The target is U6 snRNA-associated Sm-like protein LSm8.

Target sequence: MTKCFLNEISGTVAVITSDGRMIVGTLKGFDQTINLILDESHERVFSSSQGVEQVVLGLYIVRGDNVAVIGEIDEETDSALDLGNIRAEPLNSVVH

Starting binder sequence: GKYLKEYEEIVEKIKKEIFKNGGISIDKKPEYLANIPLTPPGASKEQKRAVGLMIDLIRLILLSKNKKLIKRYMKLFEEAAEEYEKLLNQ

Backbone model:
């Protein structure tokens, strides 16, 4: 199944790790055990108190045993989002 | 336990918009992203990992336009939701 995801992905990839991080970057390479080499990468951190933080990682290797999902980000969608203004909803918001 | 239904309802709404209503316009996606609840307070470490995967998959669905991949992310969401439900019943 992992090969099918990689063959269908073009452009910017998003990697969801087993410890719950979302790492976004350009896929430069991978090996048989799905260790991923990402270029110009960052982690996206969502919170209720501030906008989405993009923590710069640069050239980054995601170990294959920590890869939960490999996905694709649509570049048009991503470039149009104002991440600094997206604040996640707190769970105690009953009315909404 | 109460948050599982919220995440499932959000995914069902997104599924309807993408496959029945012609997609979610880019200008509406920030509202959808903001409406995904964060990890419940008081959840065990294992529960936090499972629900974190569900949340990240919803985010990935909203950041994608490739319907074939979106269908795969939704199937993975269902598997993560089943695992989260098992952890809630322990």
């Amino acid at each position: 199944m992992t090969k099918c995801f990689l063959n269908e992905i073009s452009g910017t990839v998003a990697v969801i790790t087993s410890d719950g991080r979302m790492i976004v970057g350009t896929l430069k390479g991978f090996d048989q055990t799905i260790n991923l080499i990402l270029d110009e990468s960052h982690e996206r951190v969502f919170s209720s108190s501030q906008g989405v933080e993009q923590v710069v990682l640069g050239l980054y290797i995601v170990r294959g045993d920590n890869v939960a999902v490999i996905g694709e980000i649509d570049e048009e969608t991503d470039s149009a989002l104002d991440l600094g203004n997206i604040r996640a909803e707190p769970l105690n918001s009953v009315v909404h | 336990g109460k948050y599982l239904k919220e995440y499932e309802e959000i995914v069902e709404k997104i599924k309807k918009e993408i496959f029945k209503n012609g997609g979610i316009s880019i200008d509406k996606k920030p509202e959808y992203l903001a409406n995904i609840p964060l990890t419940p307070p008081g959840a065990s470490k294992e529960q936090k990992r499972a629900v974190g995967l569900m949340i990240d998959l919803i985010r990935l669905i909203l950041l994608s336009k490739n319907k074939k991949l979106i269908k795969r992310y939704m199937k993975l969401f269902e598997e993560a939701a089943e695992e989260y439900e098992k952890l809630l019943n322990q």

Every structure and outcome below was computed, and none has been confirmed by experiment.

With N35→H, K65→Q and L76→P in place, predicted binding was far weaker than for the incumbent, the best design so far, which here was the starting binder. The mutant could not be placed reliably on the target. Binder K65 had formed salt bridges with target D74 and E76, which neutral glutamine cannot do. Binder L76 had rested against target V69 from helix 4, where proline could disrupt the backbone, while N35 had only grazed the target. The changes came together, so their shares of the loss were unknown.

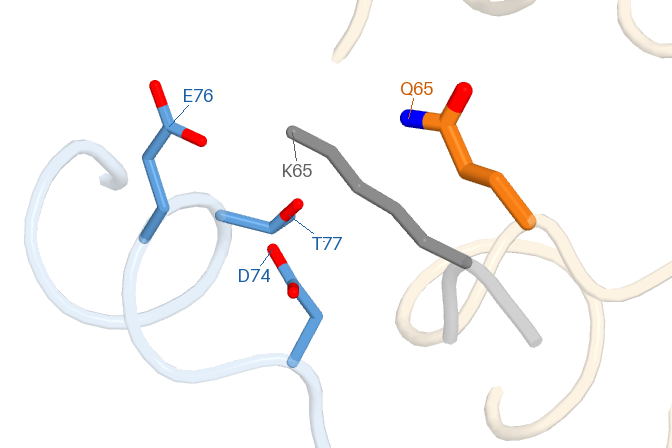
K65→Q near target D74, E76 and T77, with the mutant laid onto the earlier pose, the old side chain gray, the new one orange and target residues blue. These views use one predicted model apiece and draw its polar contacts as dashes; a bond that most other predictions lack is treated as absent in the text.

Against the target, the form carrying I26→E, R49→K and S64→G was predicted to perform far worse than the incumbent. No dependable binding arrangement emerged. Binder I26, in helix 2, had leaned on target E76 and T77, so glutamate may have brought negative charge too close to an acidic stretch. Binder R49 and S64 had made only faint contact, although glycine could also have loosened the loop after helix 3.

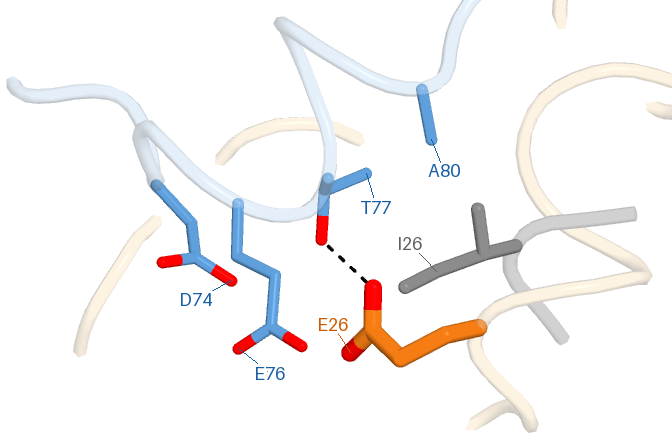
I26→E beside target D74, E76, T77 and A80.

Under P30→K, R59→I and N66→R, predicted affinity went up. Binder K30 kept proline's contacts with target L81 and I86, and lysine generally suits a helix better. In helix 3, I59 retained target F46 and added M22, a nonpolar pair suited to isoleucine. Loop residue R66 formed a salt bridge with target E72, where asparagine had made no lasting contact. Elsewhere, the binder lost salt bridges to target D74 and E8. No change could be credited alone, and all three passed into the new incumbent.

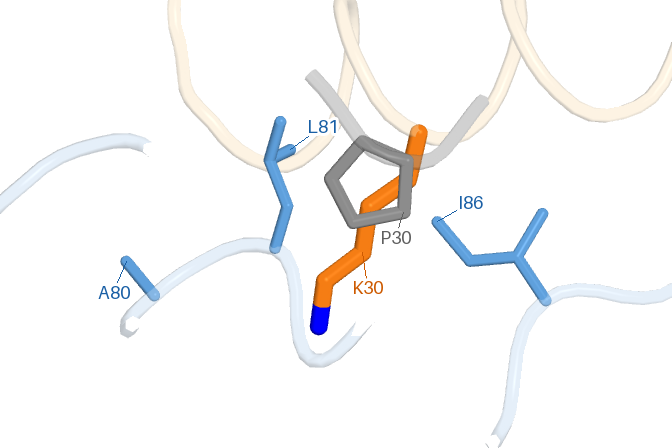
P30→K next to target A80, L81 and I86.

Computationally, the binder carrying K2→F bound comparably to the incumbent. Neither lysine nor phenylalanine held a steady contact with the target from this loop near the binder's N-terminus. A large hydrophobic ring offers little without a surface to lie against, and K2 was retained.

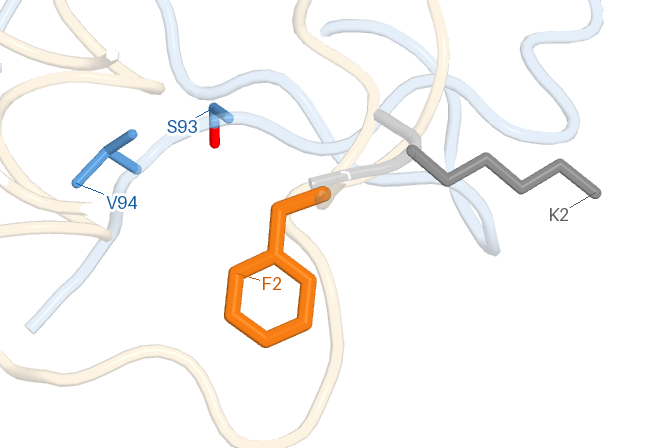
K2→F with target S93 and V94.

From what the model said, P37→K, L38→M and L60→A together likely diminished binding greatly. Binder loop residue 37 lost its contact with target L91, whereas M38 kept target S47 and S48 and added F46. In helix 3, L60 had covered target G71, but alanine merely brushed target I16 and M22. Glycine has no side chain and leaves room that leucine can fill, so shortening residue 60 may have opened a gap, though this was not tested separately.

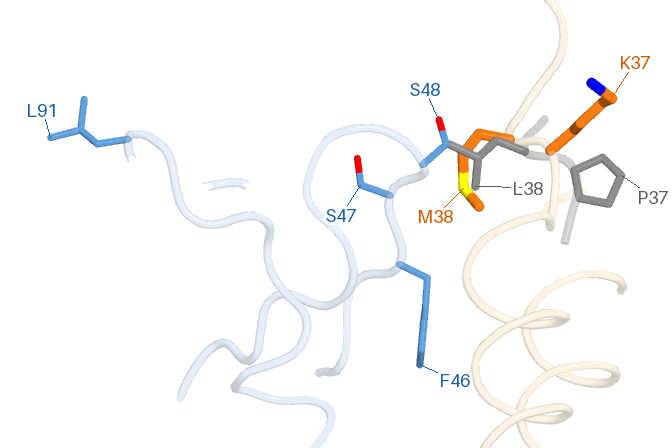
L38→M and P37→K near target F46, S47, S48 and L91.

With L63→Q in place, modelled binding was weaker than for the incumbent. Binder L63, at the end of helix 3, had nestled against target I73 and D78 while its backbone hydrogen-bonded to that of target D74. Glutamine kept the I73 contact and the backbone bond, lost D78 and gained a hydrogen bond to target R44. The new bond apparently did not repay the loss of leucine's fit, perhaps because an amide must shed water to enter this site.

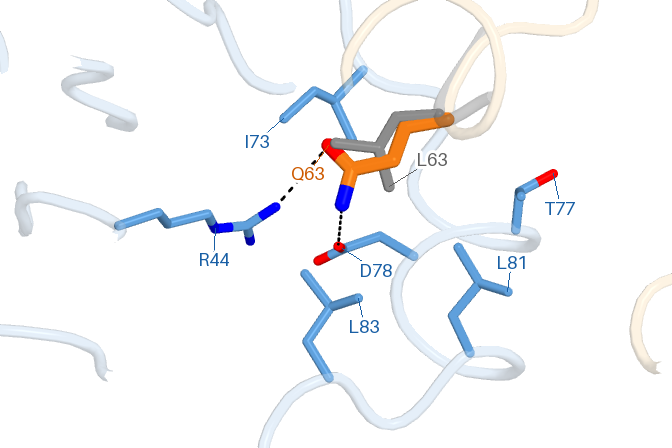
L63→Q among target R44, I73, T77, D78, L81 and L83.

Against the target, the form with Y3→H, D56→E and L63→N performed worse than the incumbent in the prediction. Binder residue 3 lost its faint contact with target L91 and V94. Binder E56 added target F46 and L91 to I16 and M22, and N63 hydrogen-bonded to target D78 and the backbone of D74. However, the binder shifted, and its L57 came away from target I16. An amide at 63 again accompanied a loss, although here it was not the only possible cause.

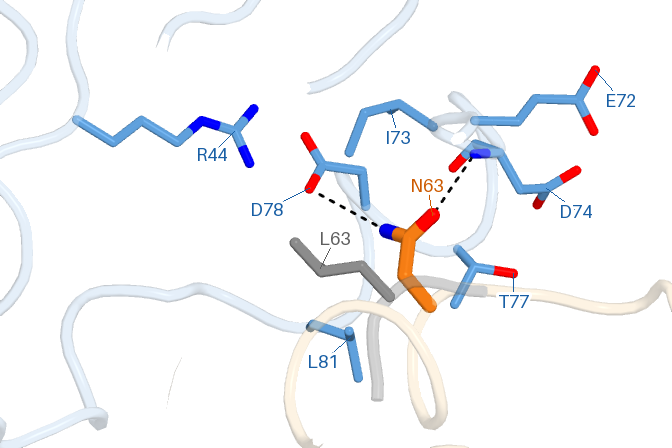
L63→N with target R44, E72, I73, D74, T77, D78 and L81.

Under D56→N, computed affinity rose. In binder helix 3, asparagine kept aspartate's contacts with target I16 and M22 and added a hydrogen bond to the backbone of target G20. The two side chains are similar in size, but asparagine is neutral and can donate a hydrogen bond. The gain plausibly came from that bond and from removing a charge beside nonpolar residues. This mutant became the incumbent.

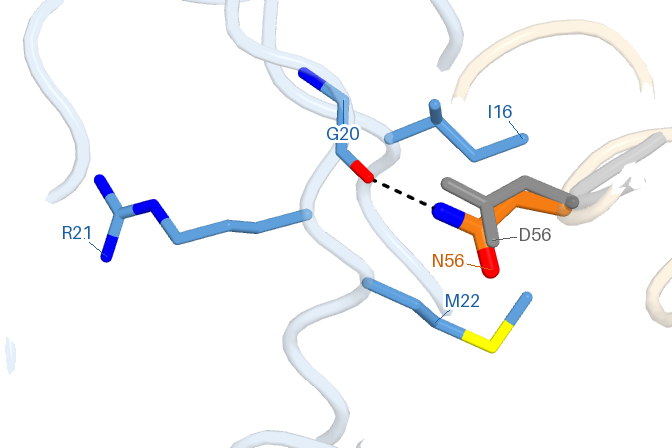
D56→N beside target I16, G20, R21 and M22.

Computationally, the binder carrying L63→A bound unfavorably compared with the incumbent. Alanine still touched target I73 and D78 and kept the backbone bond to target D74, while binder I26 lost target T77 and a few contacts appeared elsewhere. The partners of residue 63 therefore did not explain the loss. A methyl group probably filled the site less completely than leucine had.

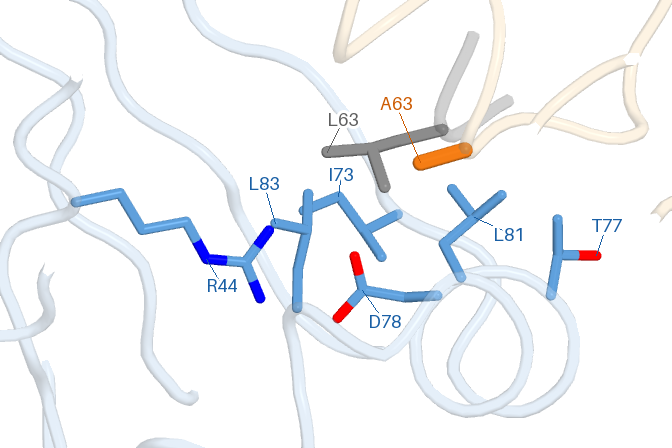
L63→A among target R44, I73, T77, D78, L81 and L83.

From what the model said, L63→R likely had no real effect on binding. Arginine lay against target I73 and L83, preserved the backbone bond to target D74 and formed a salt bridge with target D78, but it also approached the positive charge of target R44. Its long hydrocarbon stem may have stood in for leucine, with attraction and repulsion roughly cancelling at the tip. The incumbent kept L63.

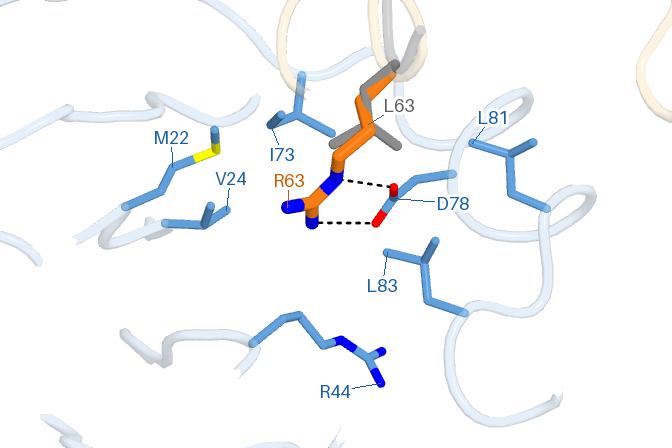
L63→R with target M22, V24, R44, I73, D78, L81 and L83.

With N56→H, L63→A and K65→N in place, binding was predicted to be much weaker than for the incumbent. Binder H56 reached target F46 but lost the hydrogen bond to target G20. Binder N65 hydrogen-bonded to target D74 and T77 but gave up the salt bridge with E76, and the whole binder moved. L63→A had already been unfavorable alone, and the larger drop suggested that the other changes added to its cost.

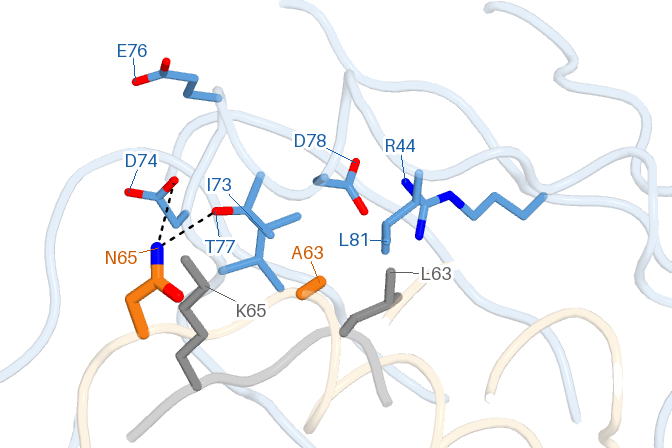
L63→A and K65→N near target R44, I73, D74, E76, T77, D78 and L81.

Against the target, the K29→R, L60→N and L63→W form was computed to fare far worse than the incumbent. Its position on the target was too uncertain to read new contacts. Binder K29 had touched target T77, and arginine was a conservative replacement. The helix 3 changes were more drastic: asparagine put a polar group where leucine had covered target G71, and tryptophan may have been too broad for the space by target I73 and D78.

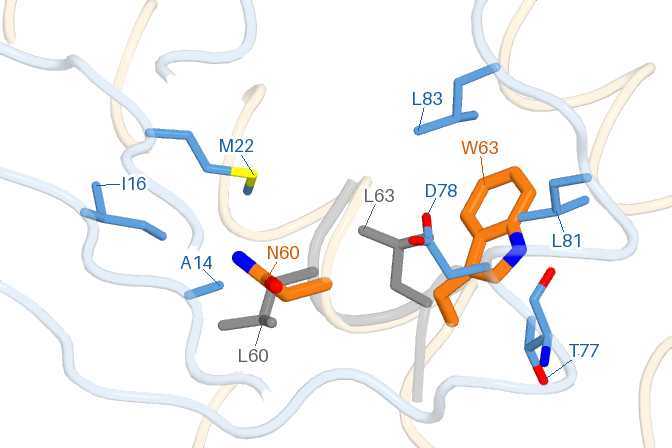
L60→N and L63→W, laid onto the earlier pose, with target A14, I16, M22, T77, D78, L81 and L83.

Under L53→I, affinity for the target was predicted to go up. In binder helix 3, leucine had touched target I16, and isoleucine kept that contact while also reaching target S18. Isoleucine is the same size but branches closer to the backbone, a shape that seemed to fit this edge of the target's strand more closely. The change was carried forward into the incumbent.

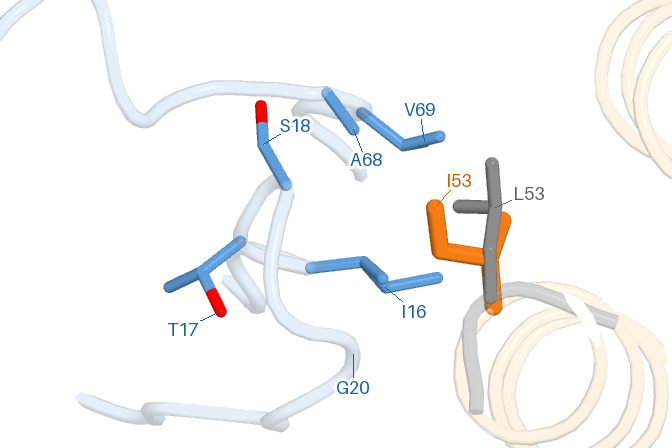
L53→I near target I16, T17, S18, G20, A68 and V69.

Computationally, the binder carrying L38→V bound about as well as the incumbent. From its loop, binder L38 had touched target F46, S47, P90 and L91, whereas valine met only target S48. Losing those contacts had no evident cost, which suggested that this loop position contributed less than its many neighbours implied. Leucine stayed.

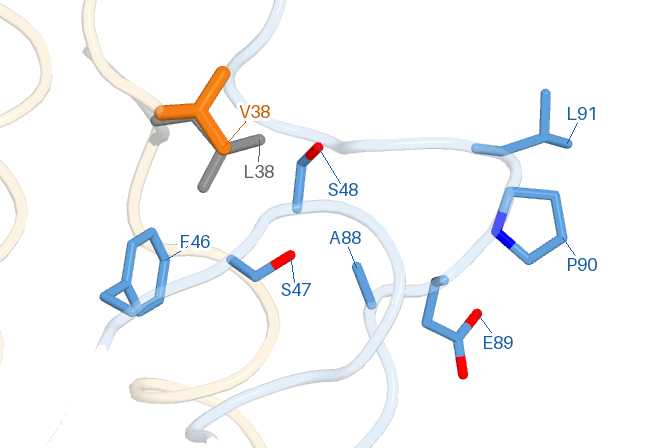
L38→V with target F46, S47, S48, A88, E89, P90 and L91.

From what the model said, T39→M, L62→I and R66→M likely weakened binding severely. The prediction did not settle on a trustworthy complex. Methionine at binder position 66 could not reproduce the salt bridge with target E72. Binder T39 had had no stable target partner and L62 had only skimmed target T77 and L81, so any harm from those changes may have arisen through the binder's own shape.

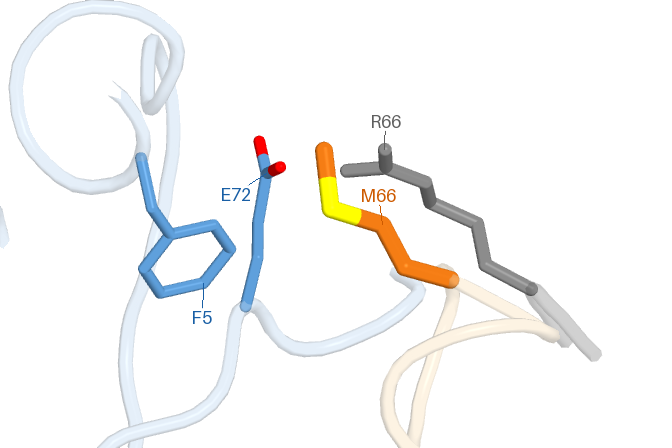
R66→M beside target F5 and E72.

With T39→L, P41→Y and L60→R in place, expected binding fell far below that of the incumbent. The mutant had no well-defined placement. Binder loop residues T39 and P41 had not been engaging the target steadily, whereas L60 had lain over target G71. Arginine would bring a long, charged side chain into largely nonpolar surroundings. Alanine, asparagine and arginine at 60 had now all appeared in large losses, though always alongside other changes.

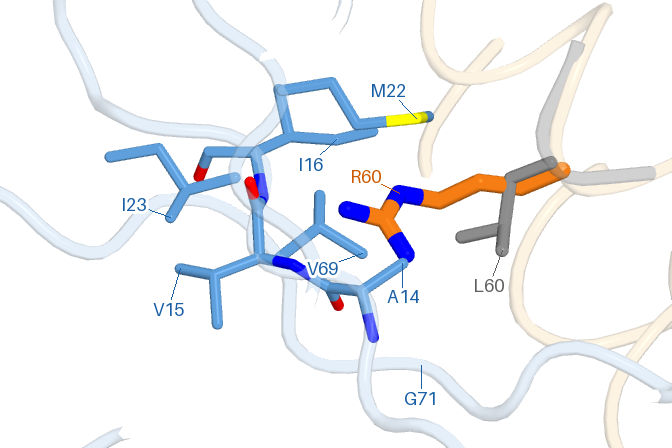
L60→R, laid onto the earlier pose, with target A14, V15, I16, M22, I23, V69 and G71.

Against the target, the form bearing K30→F, L33→H and A34→F was predicted to do much worse than the incumbent. How it might dock remained unresolved. All three changes lay in binder helix 2, where K30 and L33 had pressed against target L81 and I86, and A34 had lightly touched target I86, R87 and A88. Three rings may have crowded this face, and histidine is also more polar than the leucine it replaced.

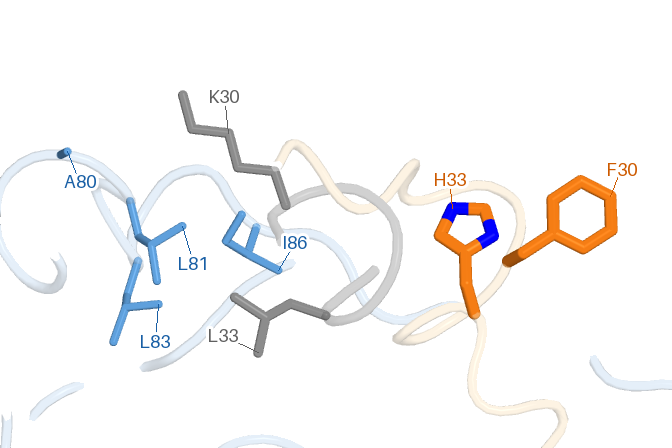
L33→H and K30→F, laid onto the earlier pose, near target A80, L81, L83 and I86.

Under N56→S, R66→A and R72→Y, modelled affinity went down. Binder S56 preserved the contacts with target I16 and M22 and the hydrogen bond to the G20 backbone. Binder residue 72, in helix 4, remained marginal, with tyrosine just reaching target M1. The clearest loss was the salt bridge from binder R66 to target E72, making R66→A a reasonable but unproven cause. Binder L38 also lost target F46, and the incumbent was kept.

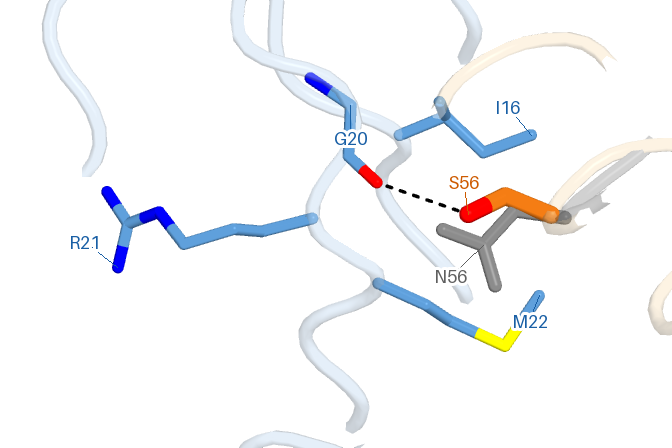
N56→S beside target I16, G20, R21 and M22.

The best design overall carried P30→K, L53→I, D56→N, R59→I and N66→R. It was predicted to bind far better than the starting binder, with a confidently modelled interface.

Final binder sequence: GKYLKEYEEIVEKIKKEIFKNGGISIDKKKEYLANIPLTPPGASKEQKRAVGIMINLIILILLSKRKKLIKRYMKLFEEAAEEYEKLLNQ

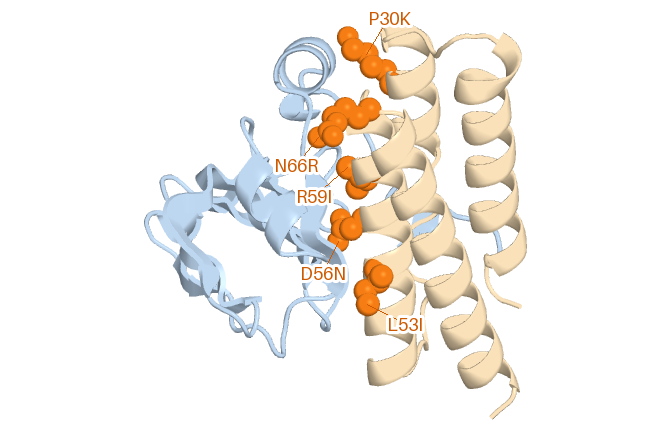
The whole final complex, with the target pale blue, the binder pale orange and the side chains that differ from the start as orange spheres.

The predictions favored a largely nonpolar helix 3 laid across the target's strands: binder I53 against target I16 and S18, L57 against I16 and V69, I59 against M22 and F46, and L60 over G71. Within that face, binder position 56 did best with a small, neutral hydrogen-bond donor facing the target G20 backbone. Position 63 suited leucine against target I73, D78 and L83. Arginine was tolerated there, while alanine and glutamine each lowered predicted binding.

Around this core, the favored design placed positive side chains by the target's acidic residues, with binder K65 at target D74 and E76 and binder R66 at target E72. Binder I26, K30 and L33 covered target L81, with the latter two also reaching I86. From helix 4, binder L69, Y73 and L76 met target F5, G71 and V69, respectively. Much of the support for these positions came from contacts or combined changes, making it less certain than the evidence at 53, 56 and 63.

The predictions argued against combinations that shrank L60 or made it polar, removed the charge at 65 or 66, put an acid at 26, crowded helix 2 with rings or placed proline in helix 4. The single changes at binder positions 2 and 38 made little difference. The best-supported predicted gains came from small adjustments of shape and charge where the binder already touched the target.